# Designing a minibinder for a Nocardia type VII secretion target

The target is a Nocardia protein annotated as a type VII secretion target, possibly just one domain of it. Its site is mostly helical and rich in aromatic and aliphatic side chains.

Target sequence: MPGYLKVEPEQLRAIAKQHELVAANIRKWGEIPNAWLADFQSTYGMIADPVRAALVDYYDRRHDTAERLAAEHERTRDELIAAARALEDADQAGGRQISLVGGFDDETPPGGPTRRAPTDPAAPVGTSPDTPL

Starting binder, 77 residues: SEKEIKFINELILIVLKYDEDGDEEKFRKKIKKASKKYYPNDKKEAKKAVKKLIKDFKKNGDDLAERFEEILEVLDP

The two are predicted to dock like this:
Amino acid sequence: MPGYLKVEPEQLRAIAKQHELVAANIRKWGEIPNAWLADFQSTYGMIADPVRAALVDYYDRRHDTAERLAAEHERTRDELIAAARALEDADQAGGRQISLVGGFDDETPPGGPTRRAPTDPAAPVGTSPDTPL
Amino acid sequence: SEKEIKFINELILIVLKYDEDGDEEKFRKKIKKASKKYYPNDKKEAKKAVKKLIKDFKKNGDDLAERFEEILEVLDP
């Protein structure tokens, strides 16, 4: 895309997807390896009660940490999706309909020139207002 | 062997304590002590047991294996 610094809803959704994938990977990392623990104990024939208890405690704590971290990523994912939806709603309500109504062409600068249309080649569809709300 | 099993049990506890408290000096001291206790004149066998333990943890994709890899650095400075 040309040199516009514009946040598109599809970019927000792409970042949200990254957070979703990270959360899934974190949860996979935090899975308690019950089958492996059973094989490990059988292989060594020997896990003293304190050693087994310590391993179980470690994997329980790792699991809890993974769930907390994954939840943080999922909250960020949800916020990004909500932001993308808000931008889509605002664009639908304001940008296209106003352009179709006519009368904005050159006189749209009631104090504001419009450079949206060819925003650079950017014939960028998905212009969003640059004024934060 | 029974000696190897006891060594591994002790190493697991040392590693889990290190993961909990981050005390590298205590970790290194306890590893050297355990190695001397079970393999006083056979550092090669101590390293062999550690490498087997690392392999077993790596089968699970478990990052705890990295802690066991640090044991090799302690035994082979």

All structures and outcomes here are computed, so experiments might tell a different story. Each design makes substitutions in the binder and is compared with the parent sequence, meaning the best design so far.

## Beside target Y44

Problem: Binder I5, in helix 1, packs against target Y44. What does I5L do?

Solution: The design scores level with the parent sequence, which stays. Leucine also rests on Y44, so the side chain's branching seems to matter little.

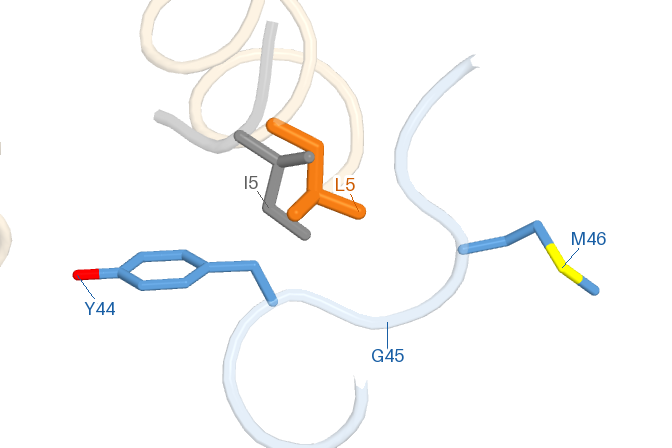
I5L beside target Y44, G45 and M46, with the old side chain gray, the new one orange and target residues blue. Dashes in these pictures mark polar contacts in a single prediction; the text goes by what most predictions agree on, which may be fewer bonds.

Problem: Binder K52, in helix 3, only grazes target Y44. How does K52W fare?

Solution: It scores far below the parent sequence and is dropped. The model finds no reliable binding arrangement, so contacts cannot explain the result. A rigid indole may fit poorly where a flexible lysine sat.

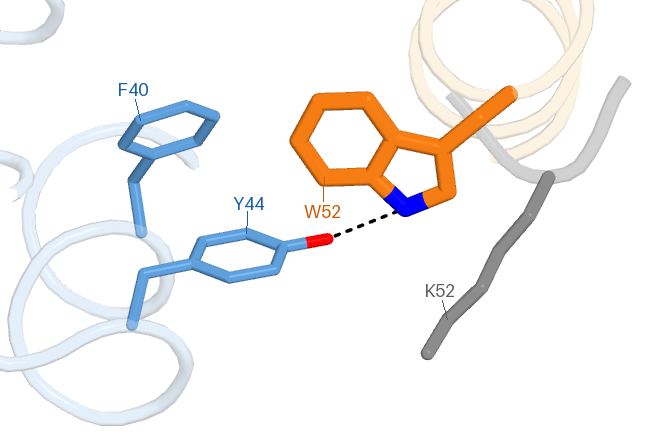
K52W with target F40 and Y44.

## Around target V51, Y58 and Y59

Problem: Binder D62, in a loop, packs against and hydrogen-bonds to target Y59, and forms a salt bridge with target R62. What follows from D62Q?

Solution: This design outperforms the parent sequence in silico and replaces it. Glutamine gives up the salt bridge, keeps the Y59 hydrogen bond and packs against target P33 and W36. As the binder shifts, its K6 meets target I47 and its L53 leaves target F40. A longer, neutral side chain probably suits this partly nonpolar patch.

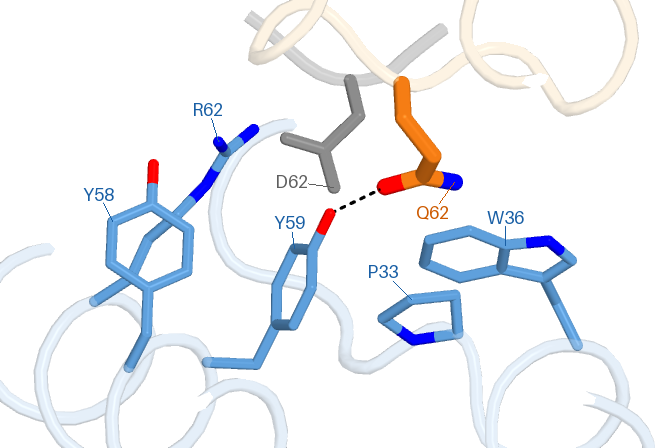
D62Q among target P33, W36, Y59 and R62.

Problem: Binder L16, in helix 1, lies against target A54, L55 and Y58. Binder D63, in helix 4, hydrogen-bonds to target W29 and pairs with target R62. What happens with L16Y and D63G together?

Solution: The pair underperforms badly in silico and is discarded. Tyrosine loses L55 and hydrogen-bonds to target D57, while glycine offers only a backbone hydrogen bond to Y58. The binder moves, and its Q62 loses its contacts. Binder E20 gains a salt bridge with target R61 but nears the like-charged D57. Either substitution could be responsible.

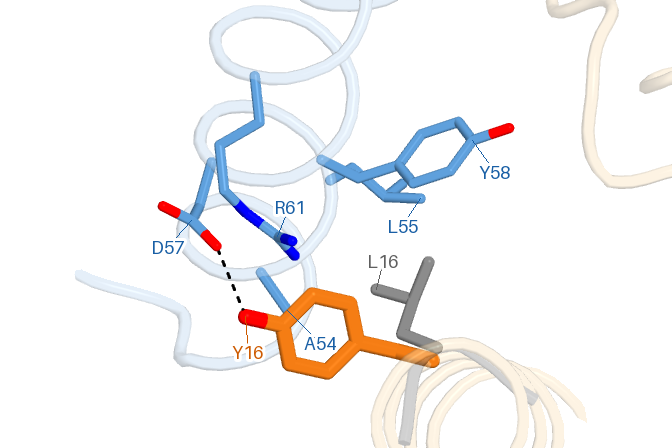
L16Y with target A54, L55, D57 and Y58.

Problem: Binder L13, in helix 1, rests on target V51. How does L13K compare?

Solution: It scores below the parent sequence and is not kept. Lysine makes no lasting contact with the target. Valine offers a charge nothing to pair with, so the likely cost is lost hydrophobic packing.

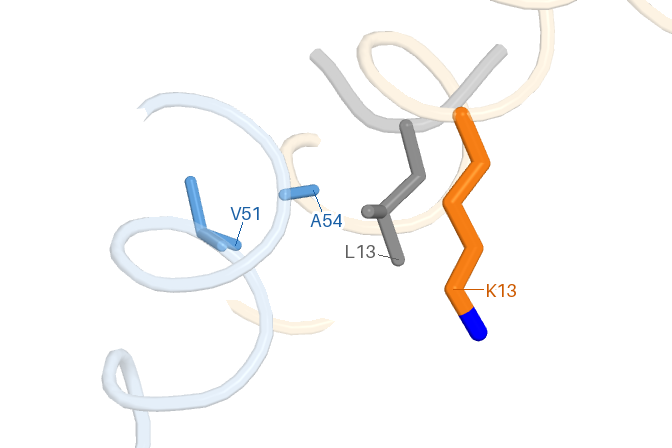
L13K near target V51 and A54.

## Helices 1 and 3 at target W36 and Y44

Problem: Binder I8, in helix 1, just brushes target Y44. What is the effect of I8K?

Solution: The design scores above the parent sequence and takes its place. K8 packs against Y44, as do binder I12 and D56, and binder N9 gains a hydrogen bond to the Y44 backbone. Lysine's long carbon chain can plausibly lie along the ring while its charge stays in water.

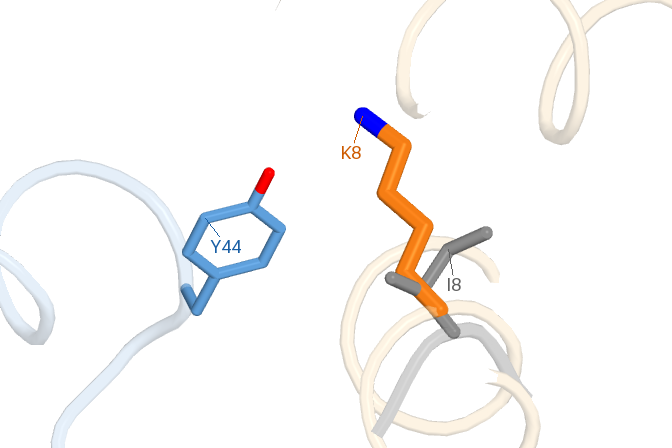
I8K beside target Y44.

Problem: Binder D56, in helix 3, hydrogen-bonds to target Y44 and packs against it. What does D56G do?

Solution: It underperforms in silico, so aspartate stays. Glycine hardly reaches Y44, and the binder shifts, costing its I5, K8 and N9 their contacts with that residue. A side chain here appears to help seat both helices, and glycine may also weaken helix 3.

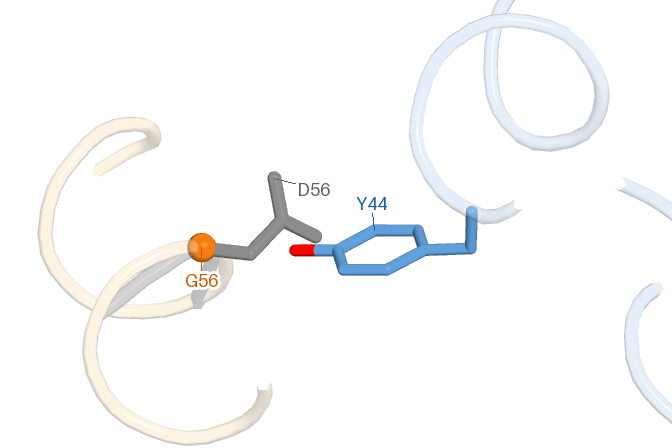
D56G near target Y44, with the old binder overlaid on the new pose.

Problem: Binder L53, in helix 3, now packs against target Y44. How does L53F fare?

Solution: The design falls far below the parent sequence and is set aside. Phenylalanine finds no stable partner on the target. In the shifted complex, binder K8 and N9 lose Y44, and N9 also leaves target A48. The ring may disturb how the binder's helices fit together.

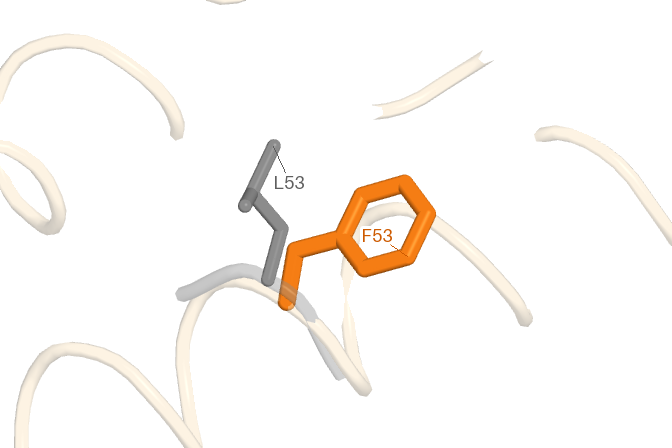
L53F, with the old binder overlaid on the new pose and no target residue near enough to draw.

Problem: Binder N60, in helix 3, packs against target W36. What comes of N60S?

Solution: The substitution scores below the parent sequence and is dropped. Serine still touches W36 and even adds a hydrogen bond to it, but binder I12 loses target Y44. The local contacts do not explain the decline.

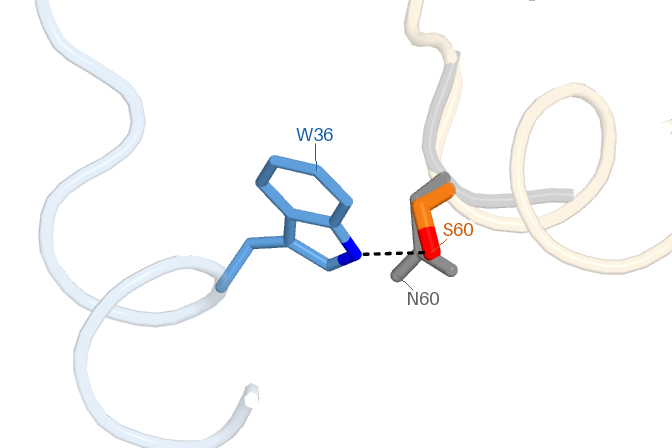
N60S beside target W36, with the old binder overlaid on the new pose.

Problem: Binder N9, in helix 1, hydrogen-bonds to the backbone of target Y44 and packs against target A48 and V51. Binder L53 touches Y44. What do N9R and L53H do together?

Solution: In silico, this design underperforms by a wide margin and is not kept. Arginine retains only V51, and histidine has no persistent contact. The binder shifts, its K6 leaves target I47, and its I12 packing and D56 hydrogen bond to Y44 disappear. A charge facing nonpolar residues could be the cause, as could another ring at position 53.

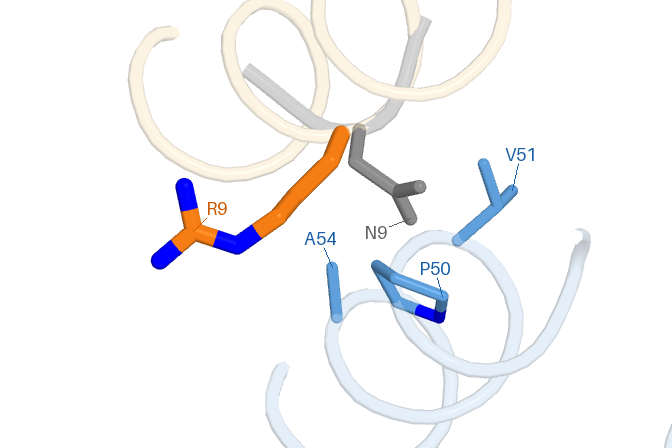
N9R near target P50, V51 and A54, with the old binder overlaid on the new pose.

## Across the face from target Y58 to F40

Problem: Binder L64, in helix 4, leans on target Y58. What does L64I change?

Solution: It scores about the same as the parent sequence, so leucine remains. Isoleucine keeps the Y58 contact, suggesting that either aliphatic shape serves. Binder E20 gains a salt bridge with target R61 and binder F57 reaches target Y44, without evident benefit.

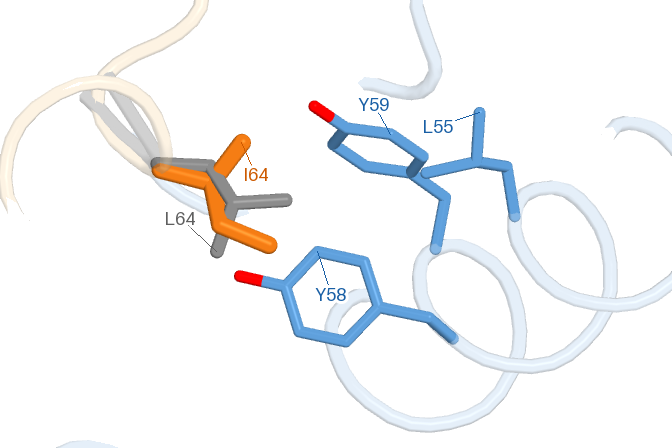
L64I with target L55, Y58 and Y59.

Problem: Binder N9 contacts target A48, V51 and the Y44 backbone, while binder D56 packs against and hydrogen-bonds to Y44. How do N9M and D56Y fare together?

Solution: The pair outperforms the parent sequence in silico and is carried forward. Methionine packs among target F40, Y44, A48 and V51. Tyrosine lies against target W36, F40, T43 and Y44, and hydrogen-bonds to W36. The old hydrogen bonds go, and binder I12 and L53 no longer pack on Y44. Broader coverage of this aromatic surface probably outweighs those losses, though neither substitution is tested alone.

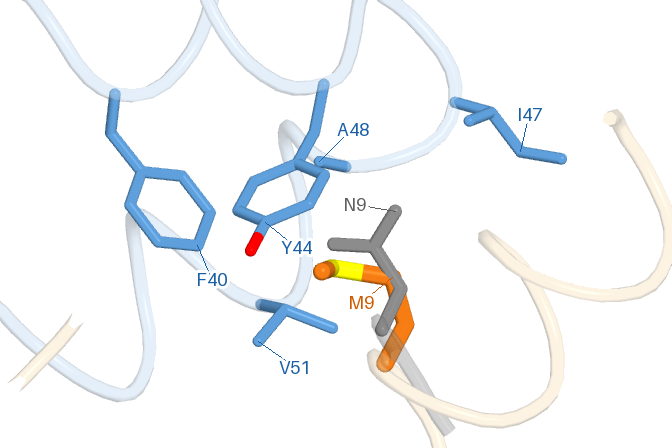
N9M among target F40, Y44, A48 and V51.

Problem: Binder L53 now makes only glancing contact with target Y44. What does L53S do?

Solution: The result is on a par with the parent sequence, which is retained. Serine has no steady target contact, and binder L64 loses target Y58. With M9 and Y56 present, position 53 seems to contribute little directly, and a small side chain is tolerated.

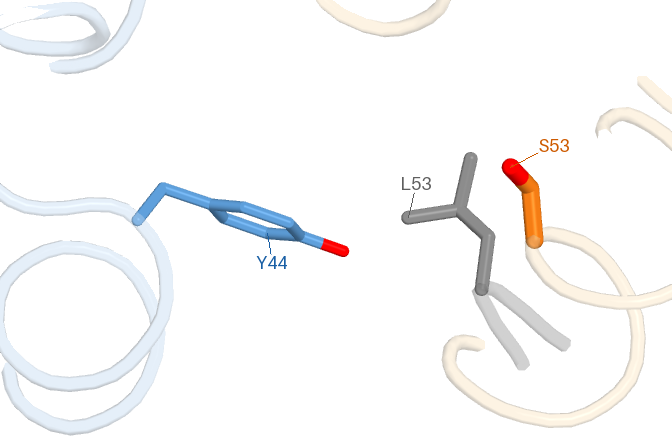
L53S near target Y44.

## The hydrophobic surface from target W36 to L55

Problem: Binder I5 still packs against target Y44. How does I5T compare?

Solution: The two score about evenly, and isoleucine stays. Threonine preserves the contact, as leucine did, so this position seems undemanding about both shape and modest polarity.

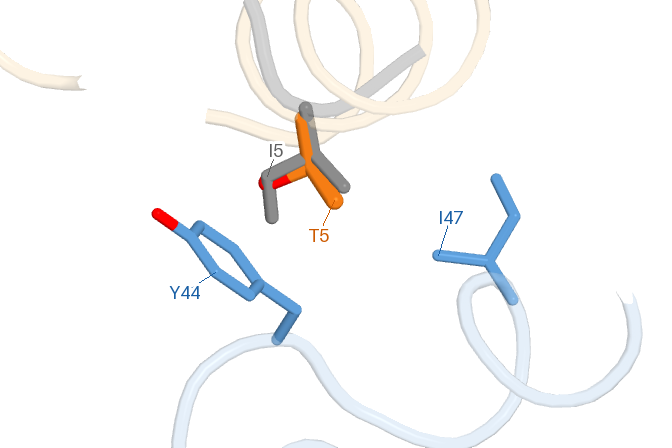
I5T with target Y44 and I47.

Problem: Binder K6, in helix 1, rests against target I47. What is the effect of K6E?

Solution: The design scores much like the parent sequence and is not adopted. Glutamate also packs on I47. The contact probably relies on the carbon portion of the side chain, whichever charge is at its tip.

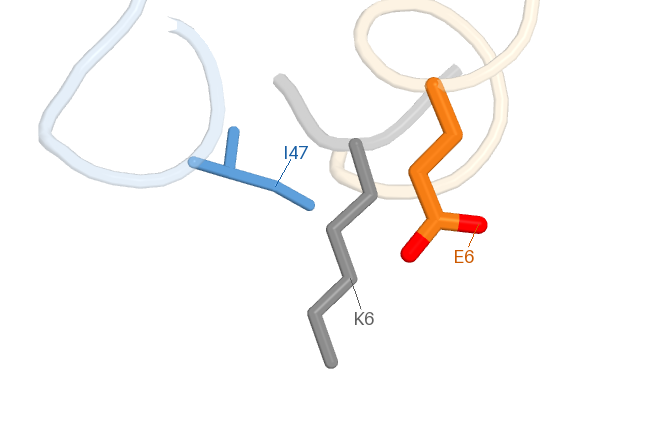
K6E beside target I47.

Problem: Binder I12, in helix 1, packs among target F40, V51 and L55. What happens with I12M?

Solution: Methionine underperforms isoleucine in silico and is dropped. It keeps F40 and V51 but loses L55. Both residues are hydrophobic, so the compact, branched shape probably fills this spot better.

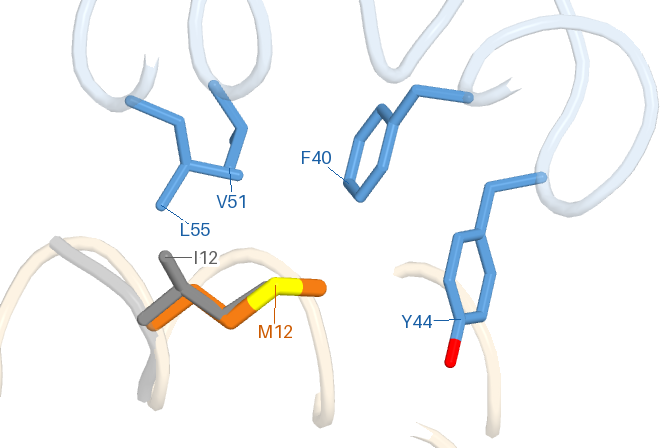
I12M among target F40, V51 and L55.

Problem: Binder F57, in helix 3, packs against target W36. What does F57Y do?

Solution: It scores far below the parent sequence and is discarded. The binder docks in a different way, with tyrosine against target I47 and P50 and hydrogen-bonded to the I47 backbone. The original arrangement may lack room or a polar partner for the hydroxyl.

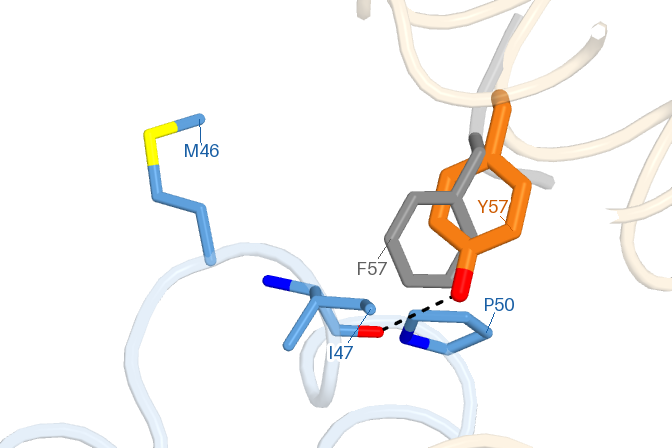
F57Y with target M46, I47 and P50, with the old binder overlaid on the new pose.

## What this target wants from a binder

The best design carries I8K, N9M, D56Y and D62Q. It scores far above the starting binder, and its interface is predicted with confidence.

Final sequence: SEKEIKFKMELILIVLKYDEDGDEEKFRKKIKKASKKYYPNDKKEAKKAVKKLIKYFKKNGQDLAERFEEILEVLDP

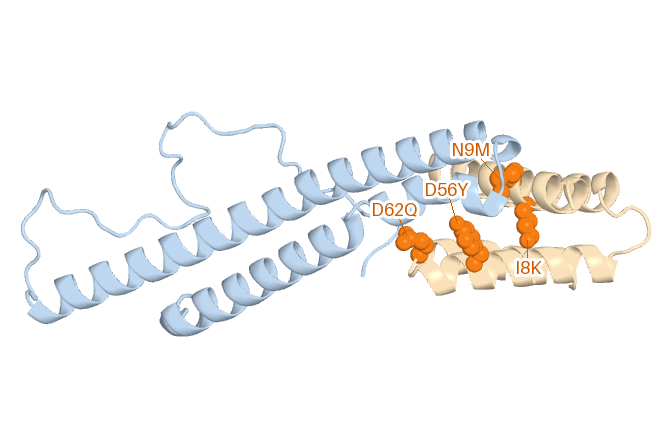
The final complex, with the target pale blue, the binder pale orange and side chains that differ from the start as orange spheres.

The predictions favor a nonpolar face on binder helix 1, with M9, I12, L13 and L16 covering the target from F40 to Y58. Position 12 prefers isoleucine to methionine, and position 13 leucine to lysine. Lysine at position 8 suits the contact with target Y44.

On helix 3, they favor Y56 spanning target W36 to Y44, a gain seen only together with M9. Binder F57 and N60 also lie against W36. In the loop, neutral Q62 reaches target P33, W36 and Y59, while binder D63 keeps a salt bridge with target R62.

Binder positions 5, 6 and 64 accept the alternatives tried, and position 53 accepts serine. The predictions argue against tryptophan at 52, phenylalanine at 53, glycine at 56, tyrosine at 57 and serine at 60, and against the pairs L16Y with D63G and N9R with L53H. Overall, they favor well-fitted packing on the target's aromatic and aliphatic surface over added hydrogen bonds or bulk alone.